# Designing a nanobody against NhaX

The target is stress response protein NhaX from Desulfallaceae, possibly a single domain of it: MKLLVPTDGSNNAMEAVNFAIALARENPKTQVTVISVIAPFSESRAGIALEKARNAFIKAGLTVQTVLLEGDPADTIIKYAQEQKIEHIIMGSRGMGALRSMVLGSVSQKVMQNTSIPLTIVK

The starting nanobody, numbered sequentially along its chain: QVQLQESGGGLVQAGGSLRLSCAASGHTFRIGAMGWFRQAPGKEREFVGAISRGGGYTSYADSVKDRFTISRDNAKNTVYLEMNNLKPEDTAVYYCAASPPRLLTLELPSQAAYWGQGTQVTVSS

All structures and binding outcomes here are computational predictions, and none has been measured experimentally.

## CDR3 along the target's strand

What happens when p.Leu103Phe and p.Thr105Val are made together in CDR3? The variant ranks far lower than the starting design. Originally, Leu103 rests against the target's Leu69, while Thr105 touches target Val67 and Leu68 and hydrogen-bonds to the Leu68 backbone. The mutations add bulk and remove a hydroxyl, but the model cannot place this variant reliably or separate their effects.

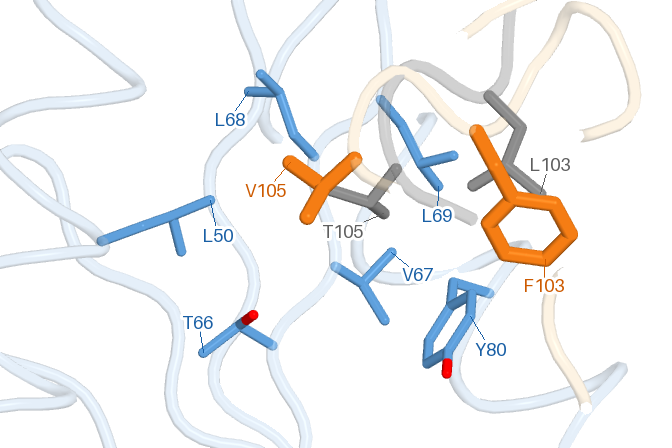
p.Leu103Phe and p.Thr105Val near target Val67, Leu68 and Leu69, with old side chains gray, new ones orange and target residues blue. These views use one predicted model apiece and draw its polar contacts as dashes; some don't hold up in repeat predictions, and the text doesn't count them.

How does p.Thr105Ser fare? Predicted affinity is higher, making this the best design so far. Serine keeps threonine's contacts, including the hydrogen bond. The binder's Tyr57 now also reaches target Leu68, and its Leu104 reaches target Glu70. Shedding a methyl group while keeping the hydroxyl may let the loops settle closer.

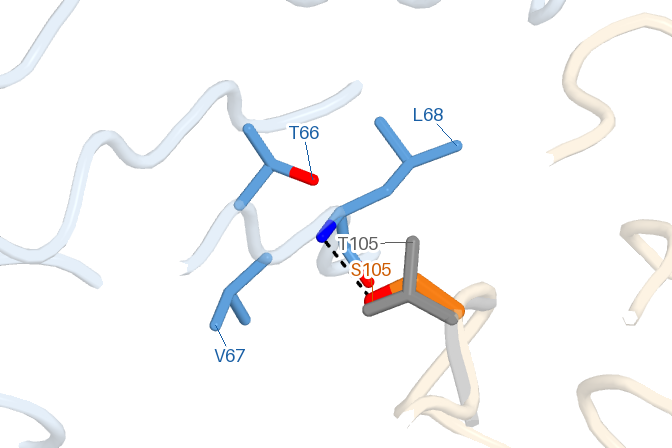
p.Thr105Ser beside target Thr66, Val67 and Leu68.

## CDR2 and the target's helix

What does p.Gly56Tyr in CDR2 do alongside p.Leu103Ser in CDR3? This pair is predicted to bind much worse. Gly56 normally hydrogen-bonds through its backbone to target Glu43, and Leu103 covers target Leu69. No dependable binding arrangement emerges, and either crowding at 56 or the lost hydrophobic side chain at 103 could be responsible.

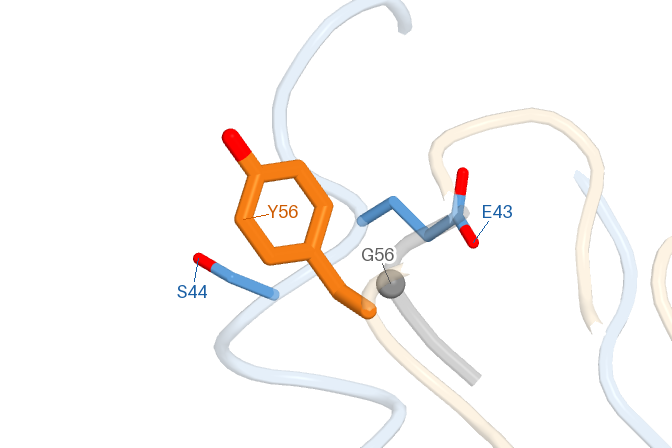
p.Gly56Tyr near target Glu43 and Ser44.

What is the effect of p.Tyr57Arg? The variant comes out far behind in the prediction. Tyrosine lies against the target's Gly47, Leu50 and Leu68 and hydrogen-bonds to its Arg54 and Thr66. With arginine, the binder's position becomes uncertain. A flexible, positively charged chain is plausibly a poor substitute for a flat ring, especially beside the target's own Arg54.

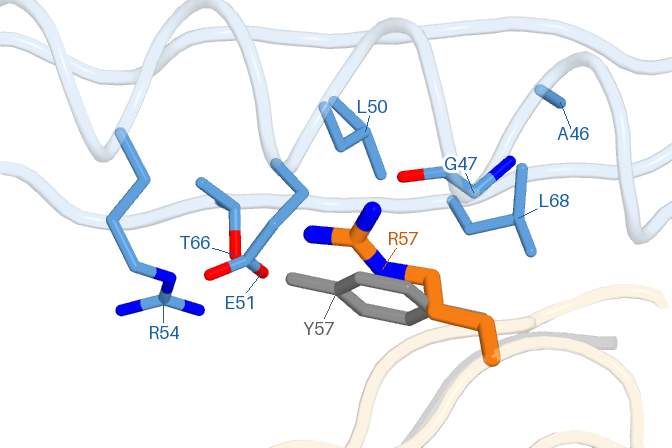
p.Tyr57Arg, laid onto the earlier design's pose, among target Gly47, Leu50, Arg54, Thr66 and Leu68.

And p.Thr58Ala, one position along? Predicted affinity is essentially unchanged, and Thr58 stays. Neither side chain makes lasting contact with the target in this design, so trimming it appears to cost little.

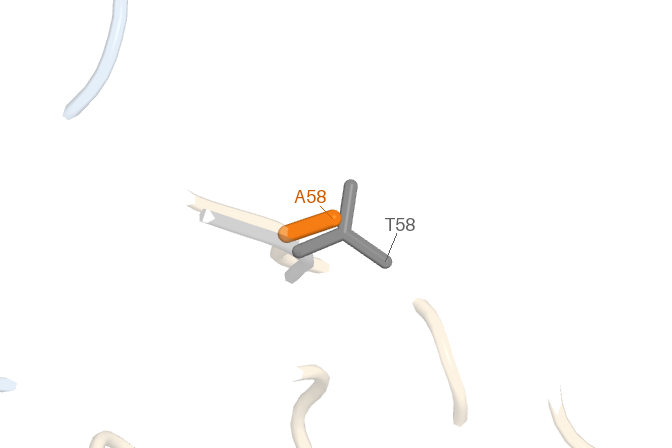
p.Thr58Ala, with no target residue close enough to draw.

Where do p.Ser52Arg and p.Gly55Tyr lead? Together they weaken the modelled interaction. Ser52 and the Gly55 backbone both hydrogen-bond to target Glu43 beforehand. Arg52 only grazes target Ile38 and Leu68, forming no salt bridge, while Tyr55 simply leans on Glu43. The binder's Gly54 and Gly56 also lose their bonds to Glu43, and Tyr57 leaves target Leu50. The added bulk probably disturbs a turn that cradles the glutamate.

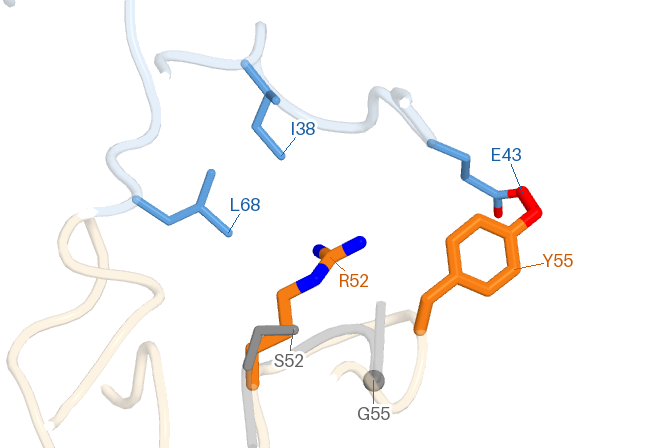
p.Ser52Arg and p.Gly55Tyr near target Ile38, Glu43 and Leu68.

## CDR1 and the CDR2 turn

How does the design respond to p.Arg30Ser in CDR1? It ranks about the same, and the mutation is set aside. Neither arginine nor serine engages the target consistently, so this charge seems to matter little.

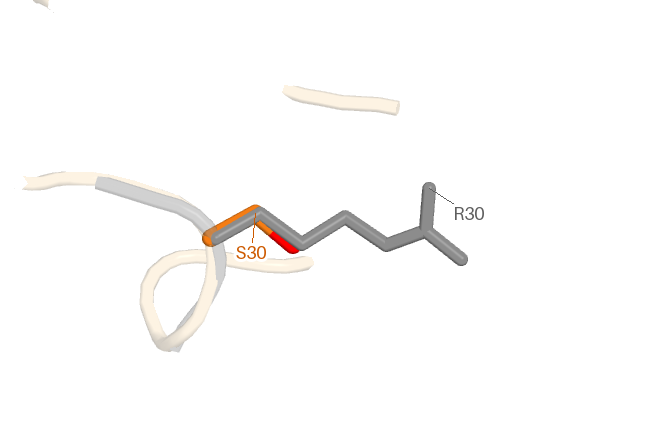
p.Arg30Ser, with no target residue within drawing range.

What about p.Gly54Ser with p.Gly56Ser in CDR2? The variant is predicted to bind worse. Both glycines use their backbones to bond to target Glu43. Ser54 keeps that bond and adds a side-chain one, while Ser56 bonds to Glu43 through its side chain instead and touches target Ser44. Binder Gly55 loses its bond to Glu43, and Glu107 gains one to the target's Thr66 backbone. The contacts leave the decline unexplained, though the turn may need glycine's conformational freedom.

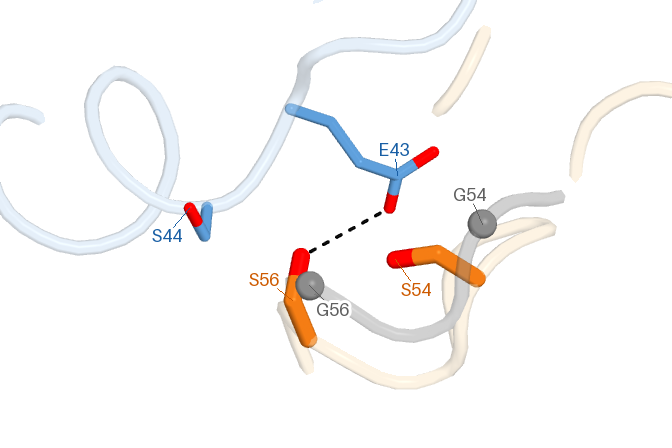
p.Gly54Ser and p.Gly56Ser beside target Glu43 and Ser44.

## The middle of CDR3

What does p.Glu107Asp change? The prediction hardly moves, so glutamate remains. Glu107 forms a salt bridge with target Arg54 and a hydrogen bond with Thr66, whereas the shorter aspartate bonds to target Gln65 instead. That even trade suggests the salt bridge is dispensable.

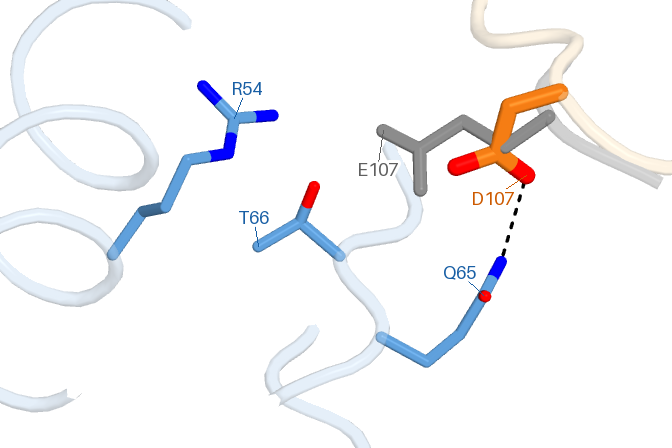
p.Glu107Asp near target Arg54, Gln65 and Thr66.

How does p.Leu104Trp compare? It comes out ahead in the prediction and becomes the best design so far. Like leucine, tryptophan nestles against target Ile38, Glu43 and Leu68 and pairs backbone to backbone with Leu68. It also turns a simple contact with target Glu70 into a hydrogen bond. A broad ring with an NH donor seems suited to this hydrophobic patch edged with acids.

Elsewhere, binder Glu107 draws closer to target Thr66, bonding to its backbone, and Leu108 meets target Gln65. The gain comes despite losing binder Arg53's salt bridge with Glu70 and Gly55's bond to Glu43.

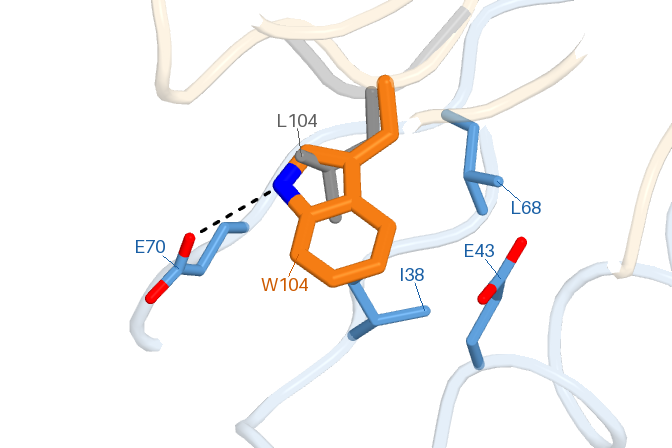
p.Leu104Trp among target Ile38, Glu43, Leu68 and Glu70.

## The CDR1 loop

What follows from combining p.Phe29Ser and p.Arg30Ser? Predicted affinity is higher, and both mutations join the best design so far. Neither position holds on to the target before or after, so contacts offer no explanation, and an indirect effect on loop shape is only a guess. p.Arg30Ser alone was neutral in an earlier design, but p.Phe29Ser is never tested alone, so the credit stays with the pair.

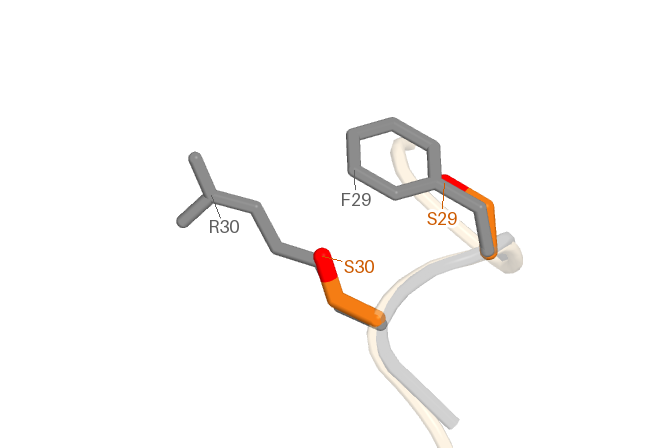
p.Phe29Ser and p.Arg30Ser, with no target residue near enough to show.

## Where CDR2 and CDR3 meet the helix and strand

How do p.Gly54Ala and p.Leu103Asp perform together? The modelled interaction gets much weaker. By now Gly54 only brushes target Glu43, while Leu103 still sits against target Leu69. The variant finds no convincing placement. Putting a charge against leucine is a likely problem, although the alanine may contribute too.

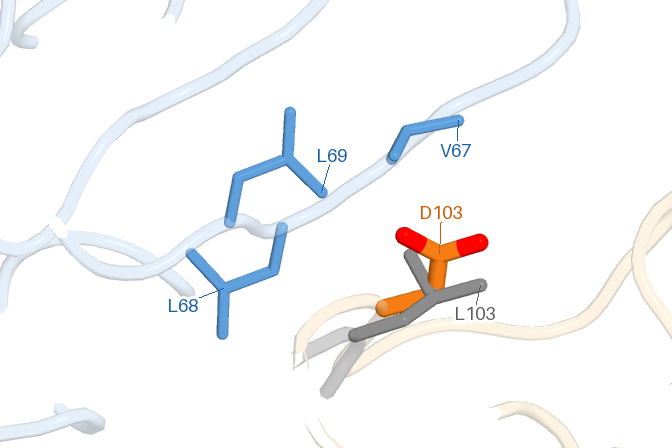
p.Leu103Asp near target Val67, Leu68 and Leu69.

What comes of p.Tyr57Leu? It ranks far lower. Leucine touches only target Gly47 and Glu51, giving up tyrosine's contacts with Leu50 and Leu68 and its hydrogen bonds to Arg54 and Thr66. The backbone bond that binder Thr58 now makes to target Arg54 also goes, as do some CDR3 contacts with the strand. Salt bridges return, from binder Arg53 to target Glu70 and binder Glu107 to target Arg54, without compensating. Hydrophobicity alone appears insufficient here.

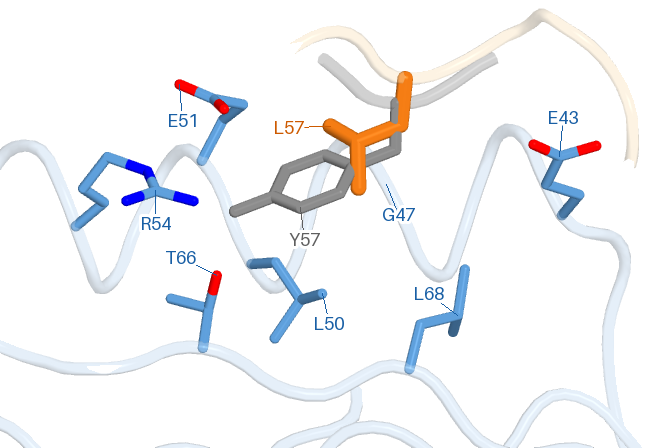
p.Tyr57Leu among target Gly47, Leu50, Glu51, Arg54, Thr66 and Leu68.

What does p.Leu103Thr do on its own? Predicted affinity is far lower. Threonine still touches target Leu69, and new backbone hydrogen bonds even appear, from binder Tyr57 to target Glu43 and binder Ser105 to target Leu68. These contacts do not account for the drop, but a shorter, more polar side chain may cover Leu69 less well.

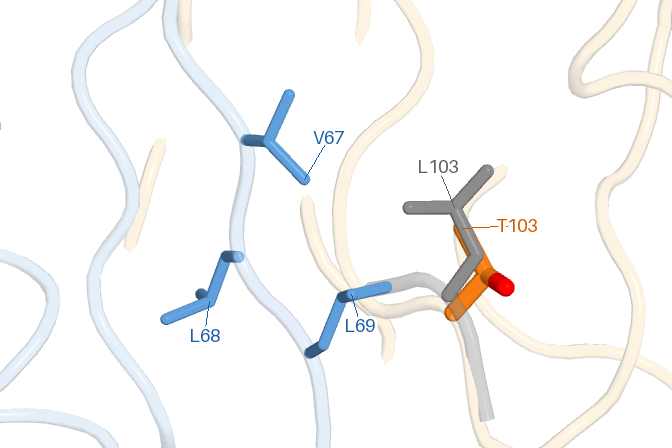
p.Leu103Thr beside target Val67, Leu68 and Leu69.

And the larger p.Leu103Phe, this time alone? It too is predicted to bind much worse. The ring keeps contact with target Leu69. Binder Arg102 and Glu107 gain salt bridges to target Glu83 and Arg54 respectively, and Ser105 pairs with the target's Leu68 backbone. However, binder Tyr57 no longer lies against Arg54, and Thr58 loses its bond to it. With smaller and larger replacements both falling behind, leucine's particular shape seems to matter.

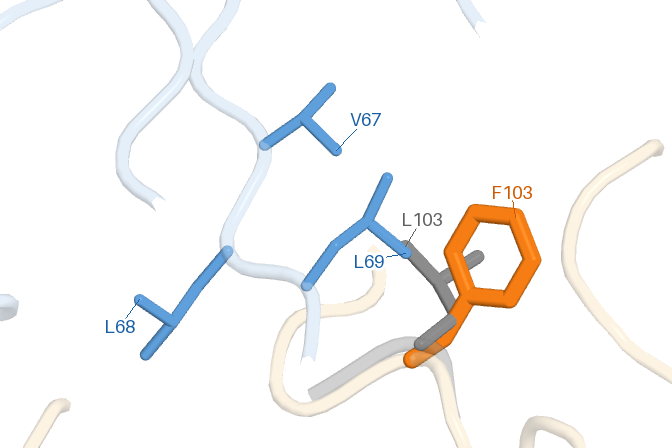
p.Leu103Phe beside target Val67, Leu68 and Leu69.

Further along CDR3, what is the result of p.Leu108Glu? The variant comes out behind in the prediction. Leucine rests against target Gln65, which glutamate scarcely reaches, and binder Tyr57 and Thr58 again loosen their hold on target Arg54. A charged side chain may prefer solvent to lying against the strand.

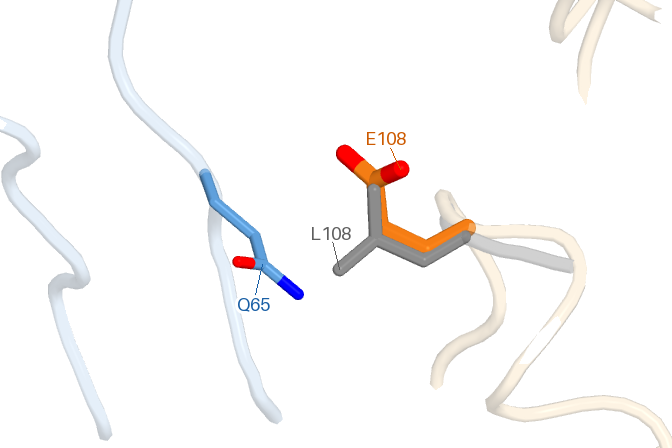
p.Leu108Glu near target Gln65.

How does p.Tyr57His in CDR2 fare with p.Gln111Tyr in CDR3? The pair ranks far lower. Gln111 only skims target Gln65 and Val67, whereas Tyr111 hydrogen-bonds to Gln65 and the Thr66 backbone. Binder Trp104 also adds contact with target Glu70. His57, though, touches just target Gly47, Glu51 and Leu68, losing Leu50 and the bonds to Arg54 and Thr66, and binder Thr58 lets go of Arg54. Given the other results at 57, losing tyrosine is the likelier cause, but neither mutation is isolated.

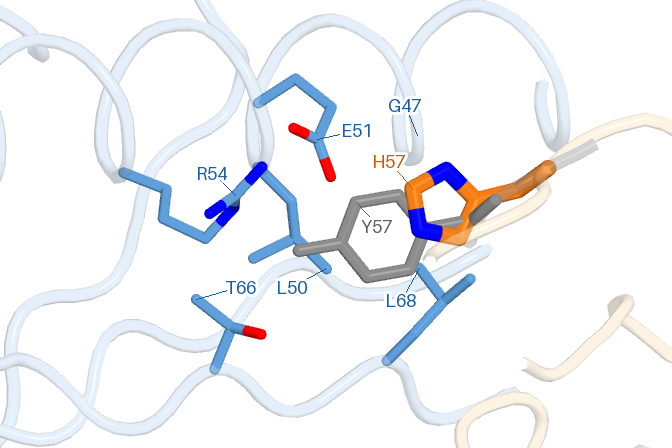
p.Tyr57His among target Gly47, Leu50, Glu51, Arg54, Thr66 and Leu68.

## What this target wants from a binder

The best design overall carries p.Phe29Ser, p.Arg30Ser, p.Leu104Trp and p.Thr105Ser. It ranks far higher than the start, and its modelled interface is moderately confident.

Its sequence is: QVQLQESGGGLVQAGGSLRLSCAASGHTSSIGAMGWFRQAPGKEREFVGAISRGGGYTSYADSVKDRFTISRDNAKNTVYLEMNNLKPEDTAVYYCAASPPRLWSLELPSQAAYWGQGTQVTVSS

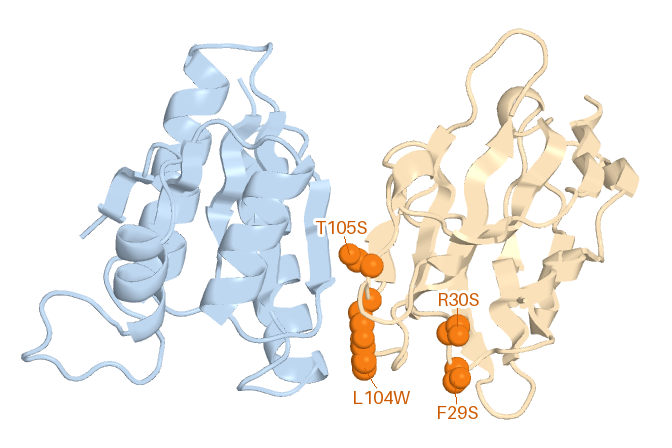
The final complex, with the target pale blue, the binder pale orange and side chains that differ from the start as orange spheres.

The predictions favor a CDR3 that follows the target from Gln65 to Glu70, anchored by backbone hydrogen bonds from binder Arg102 and Trp104. They prefer leucine at 103 against target Leu69, tryptophan at 104 between Ile38, Leu68 and Glu70, and a small hydroxyl-bearing serine at 105. Leucine does better than glutamate at 108, while either acidic side chain serves at 107.

In CDR2, they favor tyrosine at 57, whose ring and hydroxyl span the target's helix and strand, and a compact, glycine-rich turn in which Ser52 and Gly56 hold target Glu43. The serine pair in CDR1 is also favored, for unclear reasons.

The predictions argue against replacing Tyr57 or Leu103, adding bulk to the CDR2 turn, or trading a close fit for extra salt bridges and hydrogen bonds, which repeatedly appear in lower-ranked variants.